# Mutating an antibody Fv against an Aneurinibacillus helix-turn-helix regulator

This site on a helix-turn-helix transcriptional regulator from Aneurinibacillus mixes two kinds of chemistry. Its helices display methionine, tyrosine, leucine and valine among several lysines, so a binder must cover nonpolar surface while accommodating positive charge.

All structures and outcomes here come from computational prediction, with nothing measured in a lab.

Target: MNERMNERMYWKLLRVKKGIKIKQIAEHIGCSLSYLARYEKGVVDMIDKKVKGYREYIKQYEPTEK

Starting Fv: VH: QVQLVQSGAEVKKPGSSVKVSCKASGGTFSNLLISWVRQAPGQGLEWMGWILPSERFANYAQKFQGRVIITADESSNTAYMELNSLKSEDTAVYYCAKSNFQEDGDYSDYLDERLDIWGQGTMVTVSS VL: DIVLTQTPLSLPVSLGDQASISCRSSQSLRHSNGNNYIHWYLQKPGQSPKLLIYKTSNRFSGVPDRFSGSGSGTDFTLKISRVEAEDLGVYFCSQLTESLRYTFGAGTKLELK

The two are predicted to dock like this:
């Protein structure tokens, strides 16, 4: 996926606003916390499948506890 | 103690552009989100967009997408809002206001969305 | 986007009265952490807005005890137990959407009868 750095920061802020912890997504897409954190900072890249999974998780996230 | 100081009032003709500055003093520009909010005479508050200056990343209200450009210069602790193609309806006081984005090294990032400090406002008058 | 509807738009009072201002959102503001992310600002005549109450019921630093906030889900209230002259102005509720866009209510003008 040809991804702009602005897009990574936008999705990170969406994740944070929704209260989604990095661990939840890392477990969902199958990577370490450290790897996903470095991806969000632009230090490493992820394959398109994982980027899509990361974004869909954030987009569709519905809090289960109230 | 952070303070936000804005540039002075401006009078503009329709079709021109305006660029308002917002300087943060008494603190660091890091971990700040700077929003721009306007208020037409006798009207309520209208959010235009924000910028995260440390990342030079801006987000805009749909109404202003394509007409507003929000930028920042971290070296001078200054954010800017440029509004293009001015119309008489753009006559308003323009405020900058800050909130906070805190990154935590143990993966507990936090967005403190409260607009806790506001600039003094900049009157922009658009008239022929 | 989330629409915030404030009532009343104008609230005439006498000093010492109780005042109550409503803010209703078009969608729930309840966060996964249990908090409701609605915030209140006061704009006194000729001044910039100032933060008053955050996350429904928390008073910002320096805000007197006579201000209180309550509510949940879509219905929120700001109350002033005894109005003082310094409380006059326009009150706005506000929230940040999950698409990272702020919205404001239209405002409630607290003014003398």
């Amino acid at each position: 996926m040809n991804e702009r750095m602005n897009e990574r920061m936008y999705w990170k802020l969406l994740r944070v606003k929704k209260g989604i912890k990095i661990k939840q997504i890392a477990e969902h897409i199958g990577c370490s916390l450290s790897y996903l954190a470095r991806y969000e900072k632009g230090v490493v890249d992820m394959i398109d499948k994982k980027v899509k999974g990361y974004r869909e998780y954030i987009k569709q996230y519905e809090p289960t506890e109230k | 103690q952070v303070q936000l100081v804005q540039s002075g009032a401006e009078v503009k003709k329709p079709g021109s552009s305006v660029k308002v500055s917002c300087k943060a003093s008494g603190g660091t520009f890091s971990n700040l989100l700077i929003s721009w909010v306007r208020q037409a005479p006798g009207q309520g508050l209208e959010w235009m967009g924000w910028i995260l200056p440390s990342e030079r990343f801006a987000n805009y209200a749909q109404k202003f997408q394509g007409r507003v450009i929000i930028t920042a210069d971290e070296s001078s602790n200054t954010a800017y809002m440029e509004l293009n193609s001015l119309k008489s309806e753009d006559t308003a006081v323009y405020y900058c206001a800050k909130s906070n984005f805190q990154e935590d090294g143990d993966y507990s990032d936090y967005l403190d969305e409260r607009l806790d400090i506001w600039g003094q406002g900049t009157m922009v008058t658009v008239s022929s | 986007d989330i629409v915030l509807t404030q009532t009343p738009l104008s609230l005439p009072v006498s000093l010492g009265d109780q005042a109550s201002i409503s803010c209703r959102s078009s969608q729930s503001l309840r966060h996964s952490n249990g908090n409701n992310y609605i915030h209140w600002y006061l704009q006194k005549p000729g001044q910039s807005p100032k933060l008053l109450i955050y996350k429904t019921s928390n008073r910002f630093s320096g805000v007197p005890d006579r201000f209180s906030g309550s509510g949940s889900g879509t219905d929120f209230t700001l109350k002033i137990s005894r109005v003082e002259a310094e409380d006059l102005g326009v009150y706005f509720c506000s929230q940040l959407t999950e698409s990272l866009r702020y919205t404001f209510g239209a405002g409630t003008k607290l003014e003398l009868k």

Numbering is sequential along each chain rather than by an antibody scheme. Binder residues are marked heavy or light; unmarked residues belong to the target.

## Heavy E103D and Y110R

Heavy E103D with heavy Y110R is predicted to be damaging relative to the start. Both sit in CDR-H3, where the shorter acid keeps the salt bridge to K12 and the arginine, like the tyrosine, only grazes V16. These contacts do not explain the decline.

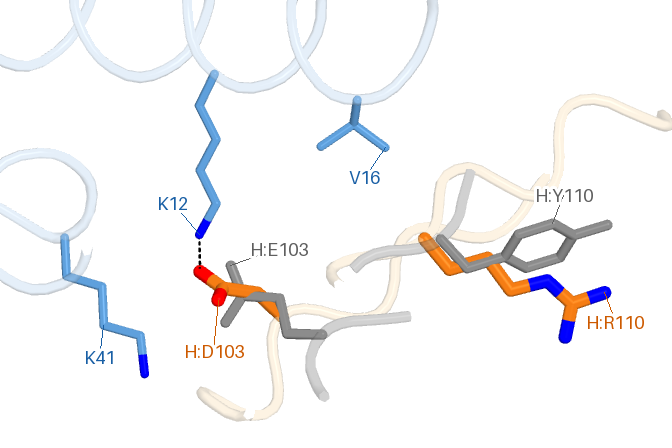
Heavy E103D and Y110R near target K12, V16 and K41, with old side chains gray, new ones orange and target residues blue. Dashes in these pictures mark polar contacts in a single prediction; only those that persist from model to model count as bonds in the text.

## Heavy Y107T and D109E, light Y37R and S99D

Combining heavy Y107T and D109E with light Y37R and S99D is predicted to be damaging. Threonine gives up the ring's packing on A37. Glutamate keeps the salt bridges to K12 and R15 and reaches V16, but remains near the like-charged E40. The light positions make little contact, so lost aromatic packing is one plausible cause.

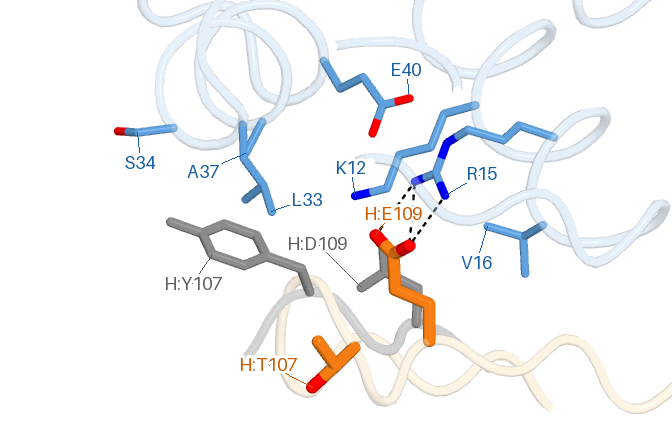
Heavy D109E and Y107T with target K12, R15, V16, A37 and E40.

## Heavy F57Y, light R30G, S32N and S99H

The prediction for heavy F57Y with light R30G, S32N and S99H is a damaging effect. In CDR-H2, tyrosine covers N6, M9, Y10 and L13 as phenylalanine does. Light N32 loses serine's packing on P63, and the other two positions remain marginal. No single cause stands out.

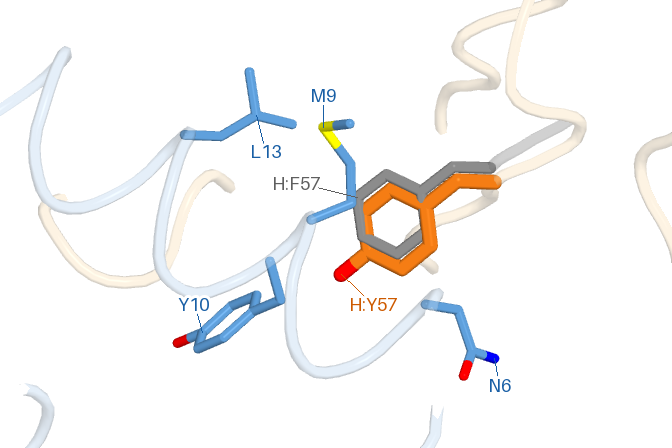
Heavy F57Y with target N6, M9, Y10 and L13.

## Light L96R

On its own, light L96R is predicted to be strongly damaging. The CDR-L3 leucine lies against K17 and hydrogen-bonds to it through the backbone, whereas the mutant cannot be placed reliably. Arginine probably puts positive charge too near that lysine. The start remains the best design so far.

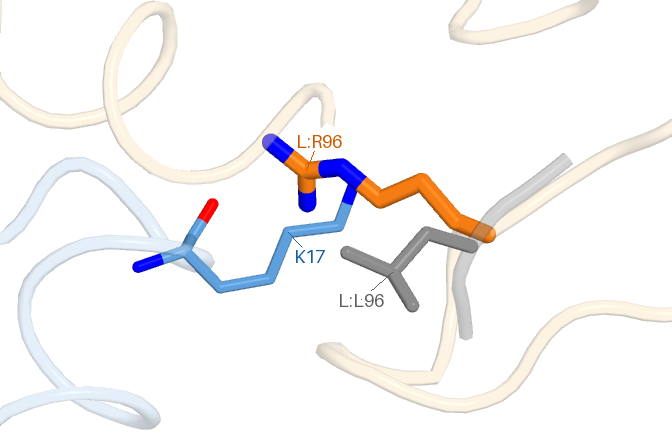
Light L96R laid onto the earlier design's pose, beside target K17.

## Heavy E55W and Y110T, light N33Q and N35E

Heavy E55W and Y110T with light N33Q and N35E are predicted to be advantageous, and all four carry forward. In CDR-H2, glutamate packs only against M9, while tryptophan spans M5, M9 and K41. The other three positions make little or no contact. Elsewhere, heavy L111 gains packing on K17, and light E98 gains a backbone hydrogen bond to Y10 and a salt bridge to K18. A broad ring suits methionines, although its contribution is not isolated.

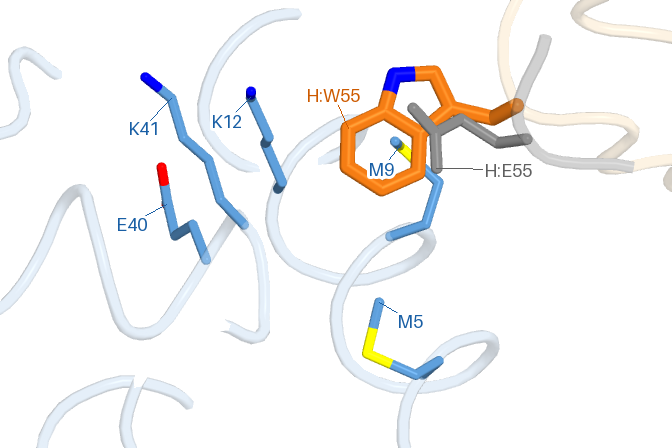
Heavy E55W with target M5, M9, K12 and K41.

## Light S32D

Light S32D is predicted to be tolerated, with essentially no change from the best design so far, and is not kept. This CDR-L1 serine only brushes the target and aspartate makes no lasting contact, suggesting that little is at stake here.

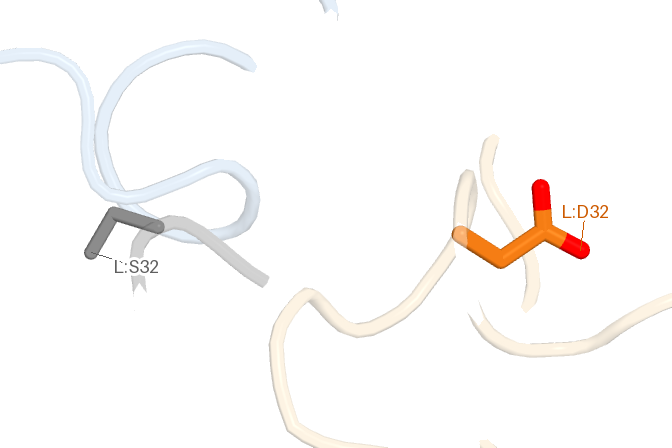
Light S32D, with the old binder laid onto the new pose and no target residue close enough to draw.

## Heavy F101L, light S32N

Pairing heavy F101L with light S32N is predicted to be damaging. The CDR-H3 leucine keeps L13 but loses V16, and the asparagine makes no lasting contact. The recently gained interactions of heavy L111 and light E98 also disappear. Leucine may fill this nonpolar patch less well than phenylalanine.

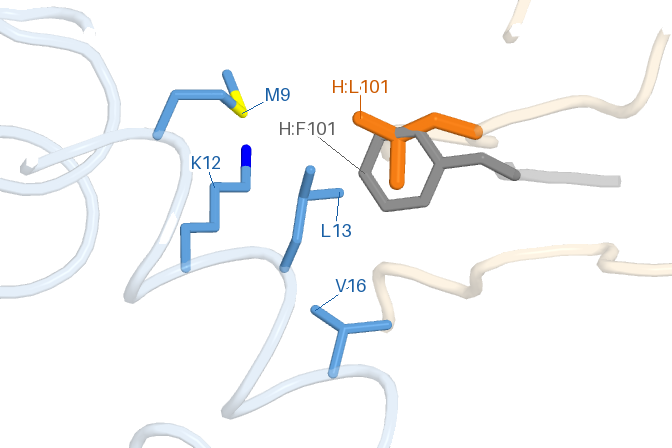
Heavy F101L with target M9, K12, L13 and V16.

## Heavy F57Y and E103Q, light H31E and Q33N

Together, heavy F57Y and E103Q and light H31E and Q33N are predicted to be damaging. Tyrosine retains M9 and Y10 but loses N6 and L13, while neutral glutamine gives up the K12 salt bridge. Light E31 replaces a hydrogen bond to the K17 backbone with a salt bridge to that lysine, which apparently does not offset the losses.

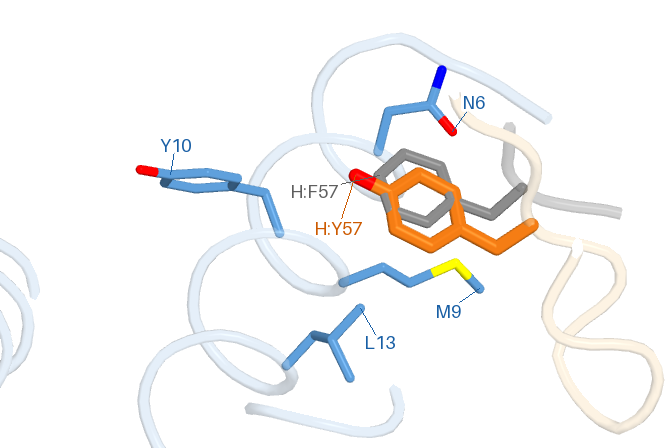
Heavy F57Y beside target N6, M9, Y10 and L13.

## Heavy F57D and F101D, light E98D and S99N

A strongly damaging effect is predicted for heavy F57D and F101D with light E98D and S99N. No reliable complex emerges, so the new contacts are unknown. The two phenylalanines cover N6, M9, Y10, L13 and V16, and small charged residues probably suit this mostly nonpolar surface poorly.

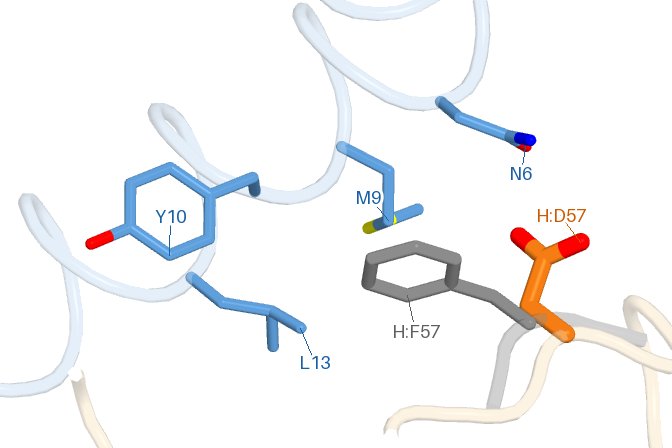
Heavy F57D laid onto the earlier design's pose, with target N6, M9, Y10 and L13.

## Heavy F101K, light L96F

Heavy F101K plus light L96F is predicted to be strongly damaging. Light F96 preserves both interactions with K17, but the lysine abandons L13 and V16. Heavy F57 also loses L13, and salt bridges from heavy E103 to K12 and heavy D109 to R15 break. This suggests, without proving, that lysine is the larger problem.

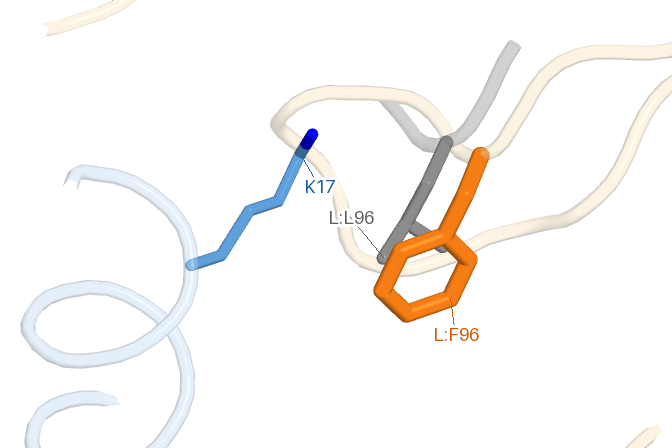
Light L96F with target K17.

## Heavy E113M

The single mutation heavy E113M is predicted to be strongly damaging. The CDR-H3 glutamate forms a salt bridge with K17, and with methionine no dependable binding arrangement is found. The two side chains are similar in length, so the missing charge is the likely cause.

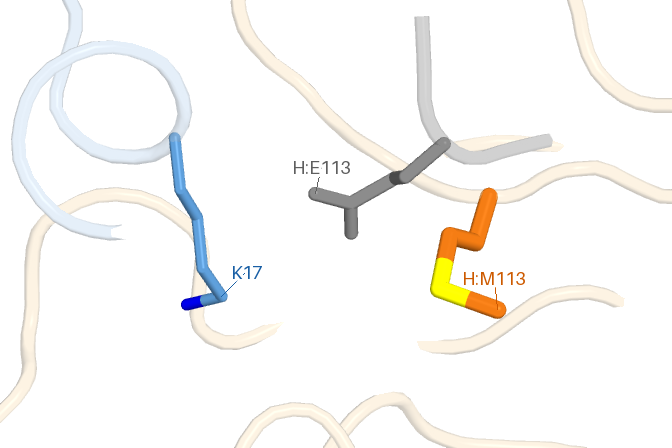
Heavy E113M with target K17.

## Heavy A58P and D109V, light R30L and S99T

The design with heavy A58P and D109V and light R30L and S99T is predicted to be damaging. Valine trades the K12 and R15 salt bridges for packing on K12, while keeping V16. Light L30 reaches E65, but heavy F101 loses V16 and light E98 loses its Y10 hydrogen bond. The threonine stays marginal, and the proline, though off the target, could distort CDR-H2. These effects cannot be separated.

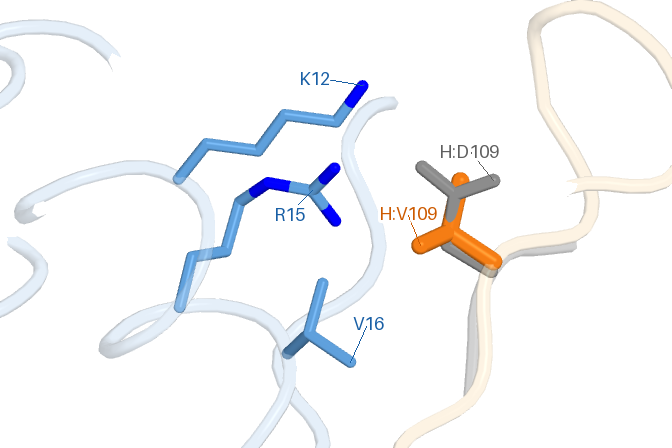
Heavy D109V with target K12, R15 and V16.

## Heavy D109S

By itself, heavy D109S is predicted to be advantageous, and it joins the best design so far. Serine keeps V16 and sheds both salt bridges, along with the like charge near E40. Heavy W55 gains K12 and L13, and heavy D106 pairs with K41, though heavy F101 loses V16. A small neutral residue may relieve repulsion and let its neighbors settle.

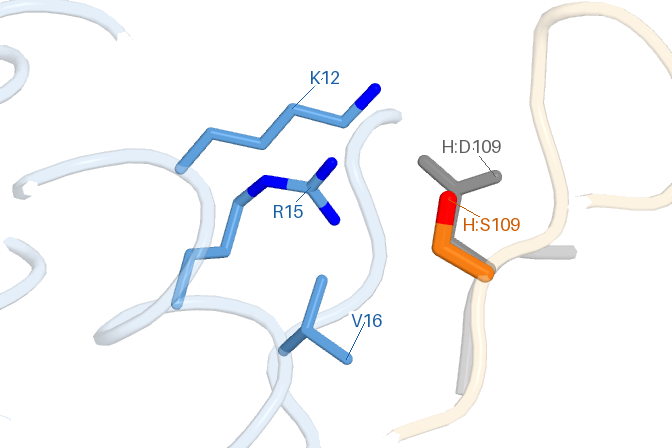
Heavy D109S with target K12, R15 and V16.

## Heavy F29I and L32A

Heavy F29I with heavy L32A is predicted to be advantageous, and both are kept. Neither CDR-H1 position has a lasting target contact before or after, so contacts do not explain the gain. An indirect effect on loop shape is possible.

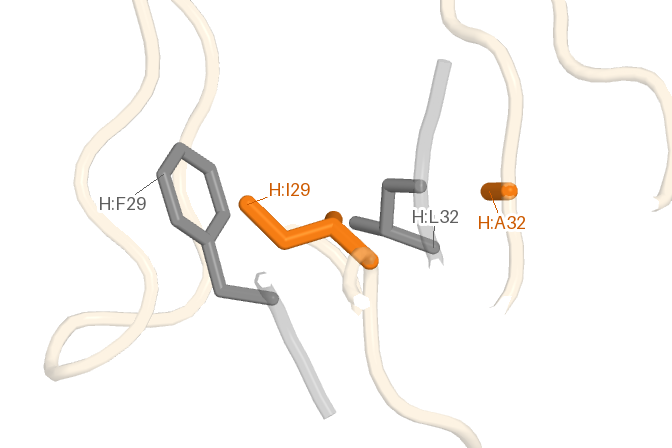
Heavy F29I and L32A, with no target residue close enough to draw.

## Heavy W55K, S109V and T110Y, light E98L

As a set, heavy W55K, S109V and T110Y with light E98L are predicted to be strongly damaging. The binder shifts on the target. Lysine keeps M9 but loses K12 and L13, and light L98 exchanges Y10, L14 and the K18 salt bridge for packing on K17 and P63. The tyrosine makes no lasting contact. Valine adds M9, K12 and L13, showing that wider contact at one position need not improve the whole.

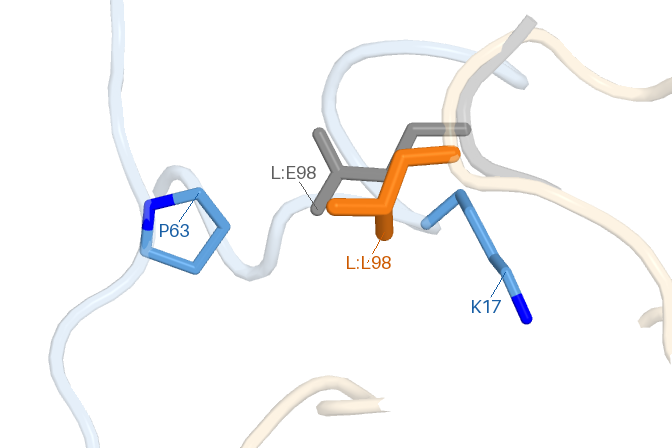
Light E98L with target K17 and P63, the old binder laid onto the new pose.

## Heavy F101Y, Y107F, S109K and E113D

Introducing heavy F101Y, Y107F, S109K and E113D is predicted to be strongly damaging. Heavy Y101 keeps L13, and heavy D113 keeps the K17 salt bridge. Heavy F107, however, retains only L33, losing I22, S34 and A37, and heavy K109 brings positive charge beside K12. Reduced packing and repulsion may both contribute.

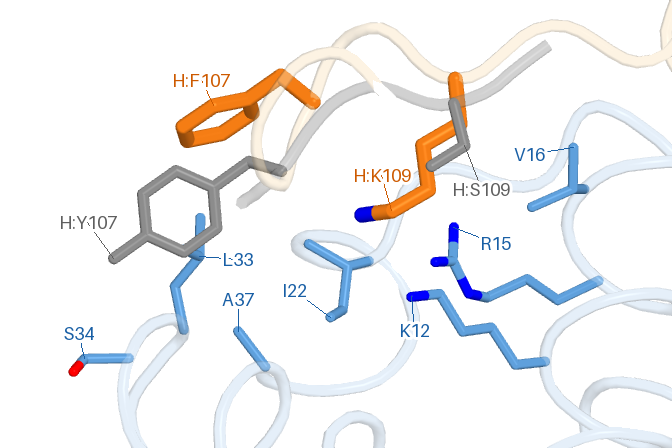
Heavy Y107F and S109K with target K12, V16, I22, L33, S34 and A37.

## The resulting design and what the predictions favor

The best design overall carries heavy F29I, L32A, E55W, D109S and Y110T with light N33Q and N35E. Its interface is modelled with confidence and is predicted to be far better than the starting one.

Final Fv: VH: QVQLVQSGAEVKKPGSSVKVSCKASGGTISNALISWVRQAPGQGLEWMGWILPSWRFANYAQKFQGRVIITADESSNTAYMELNSLKSEDTAVYYCAKSNFQEDGDYSSTLDERLDIWGQGTMVTVSS VL: DIVLTQTPLSLPVSLGDQASISCRSSQSLRHSQGENYIHWYLQKPGQSPKLLIYKTSNRFSGVPDRFSGSGSGTDFTLKISRVEAEDLGVYFCSQLTESLRYTFGAGTKLELK

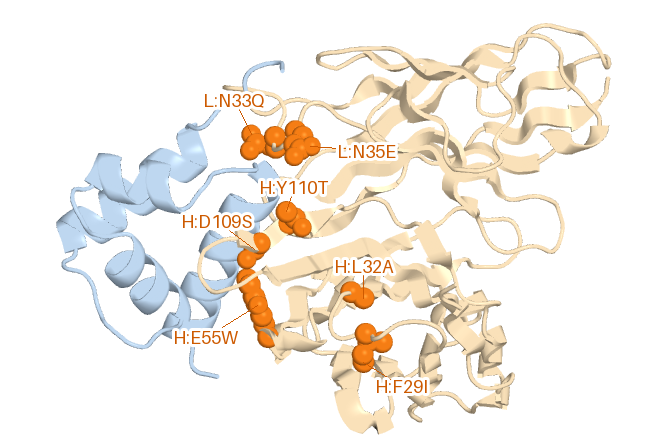
The final complex, with target pale blue, binder pale orange and side chains that differ from the start as orange spheres.

The predictions favor large nonpolar side chains over target M9, Y10, L13 and L14, supplied by heavy W50, L52, W55, F57 and F101 and light L100. Heavy Y107 covers a second patch at I22, L33, S34 and A37.

They also favor acids paired with particular lysines: heavy E103 with K12, heavy D106 with K41, light E98 with K18 and, most clearly, heavy E113 with K17. That last lysine is also flanked by leucines, including light L96 and heavy L111. At heavy 109, near both basic residues and E40, a small neutral serine is preferred to aspartate.

The clearest things to avoid are arginine at light 96 and loss of the acid at heavy 113. Combined mutations argue, less directly, against charge at heavy 57 or 101, lysine at heavy 55 or 109, and replacing heavy Y107 or light E98.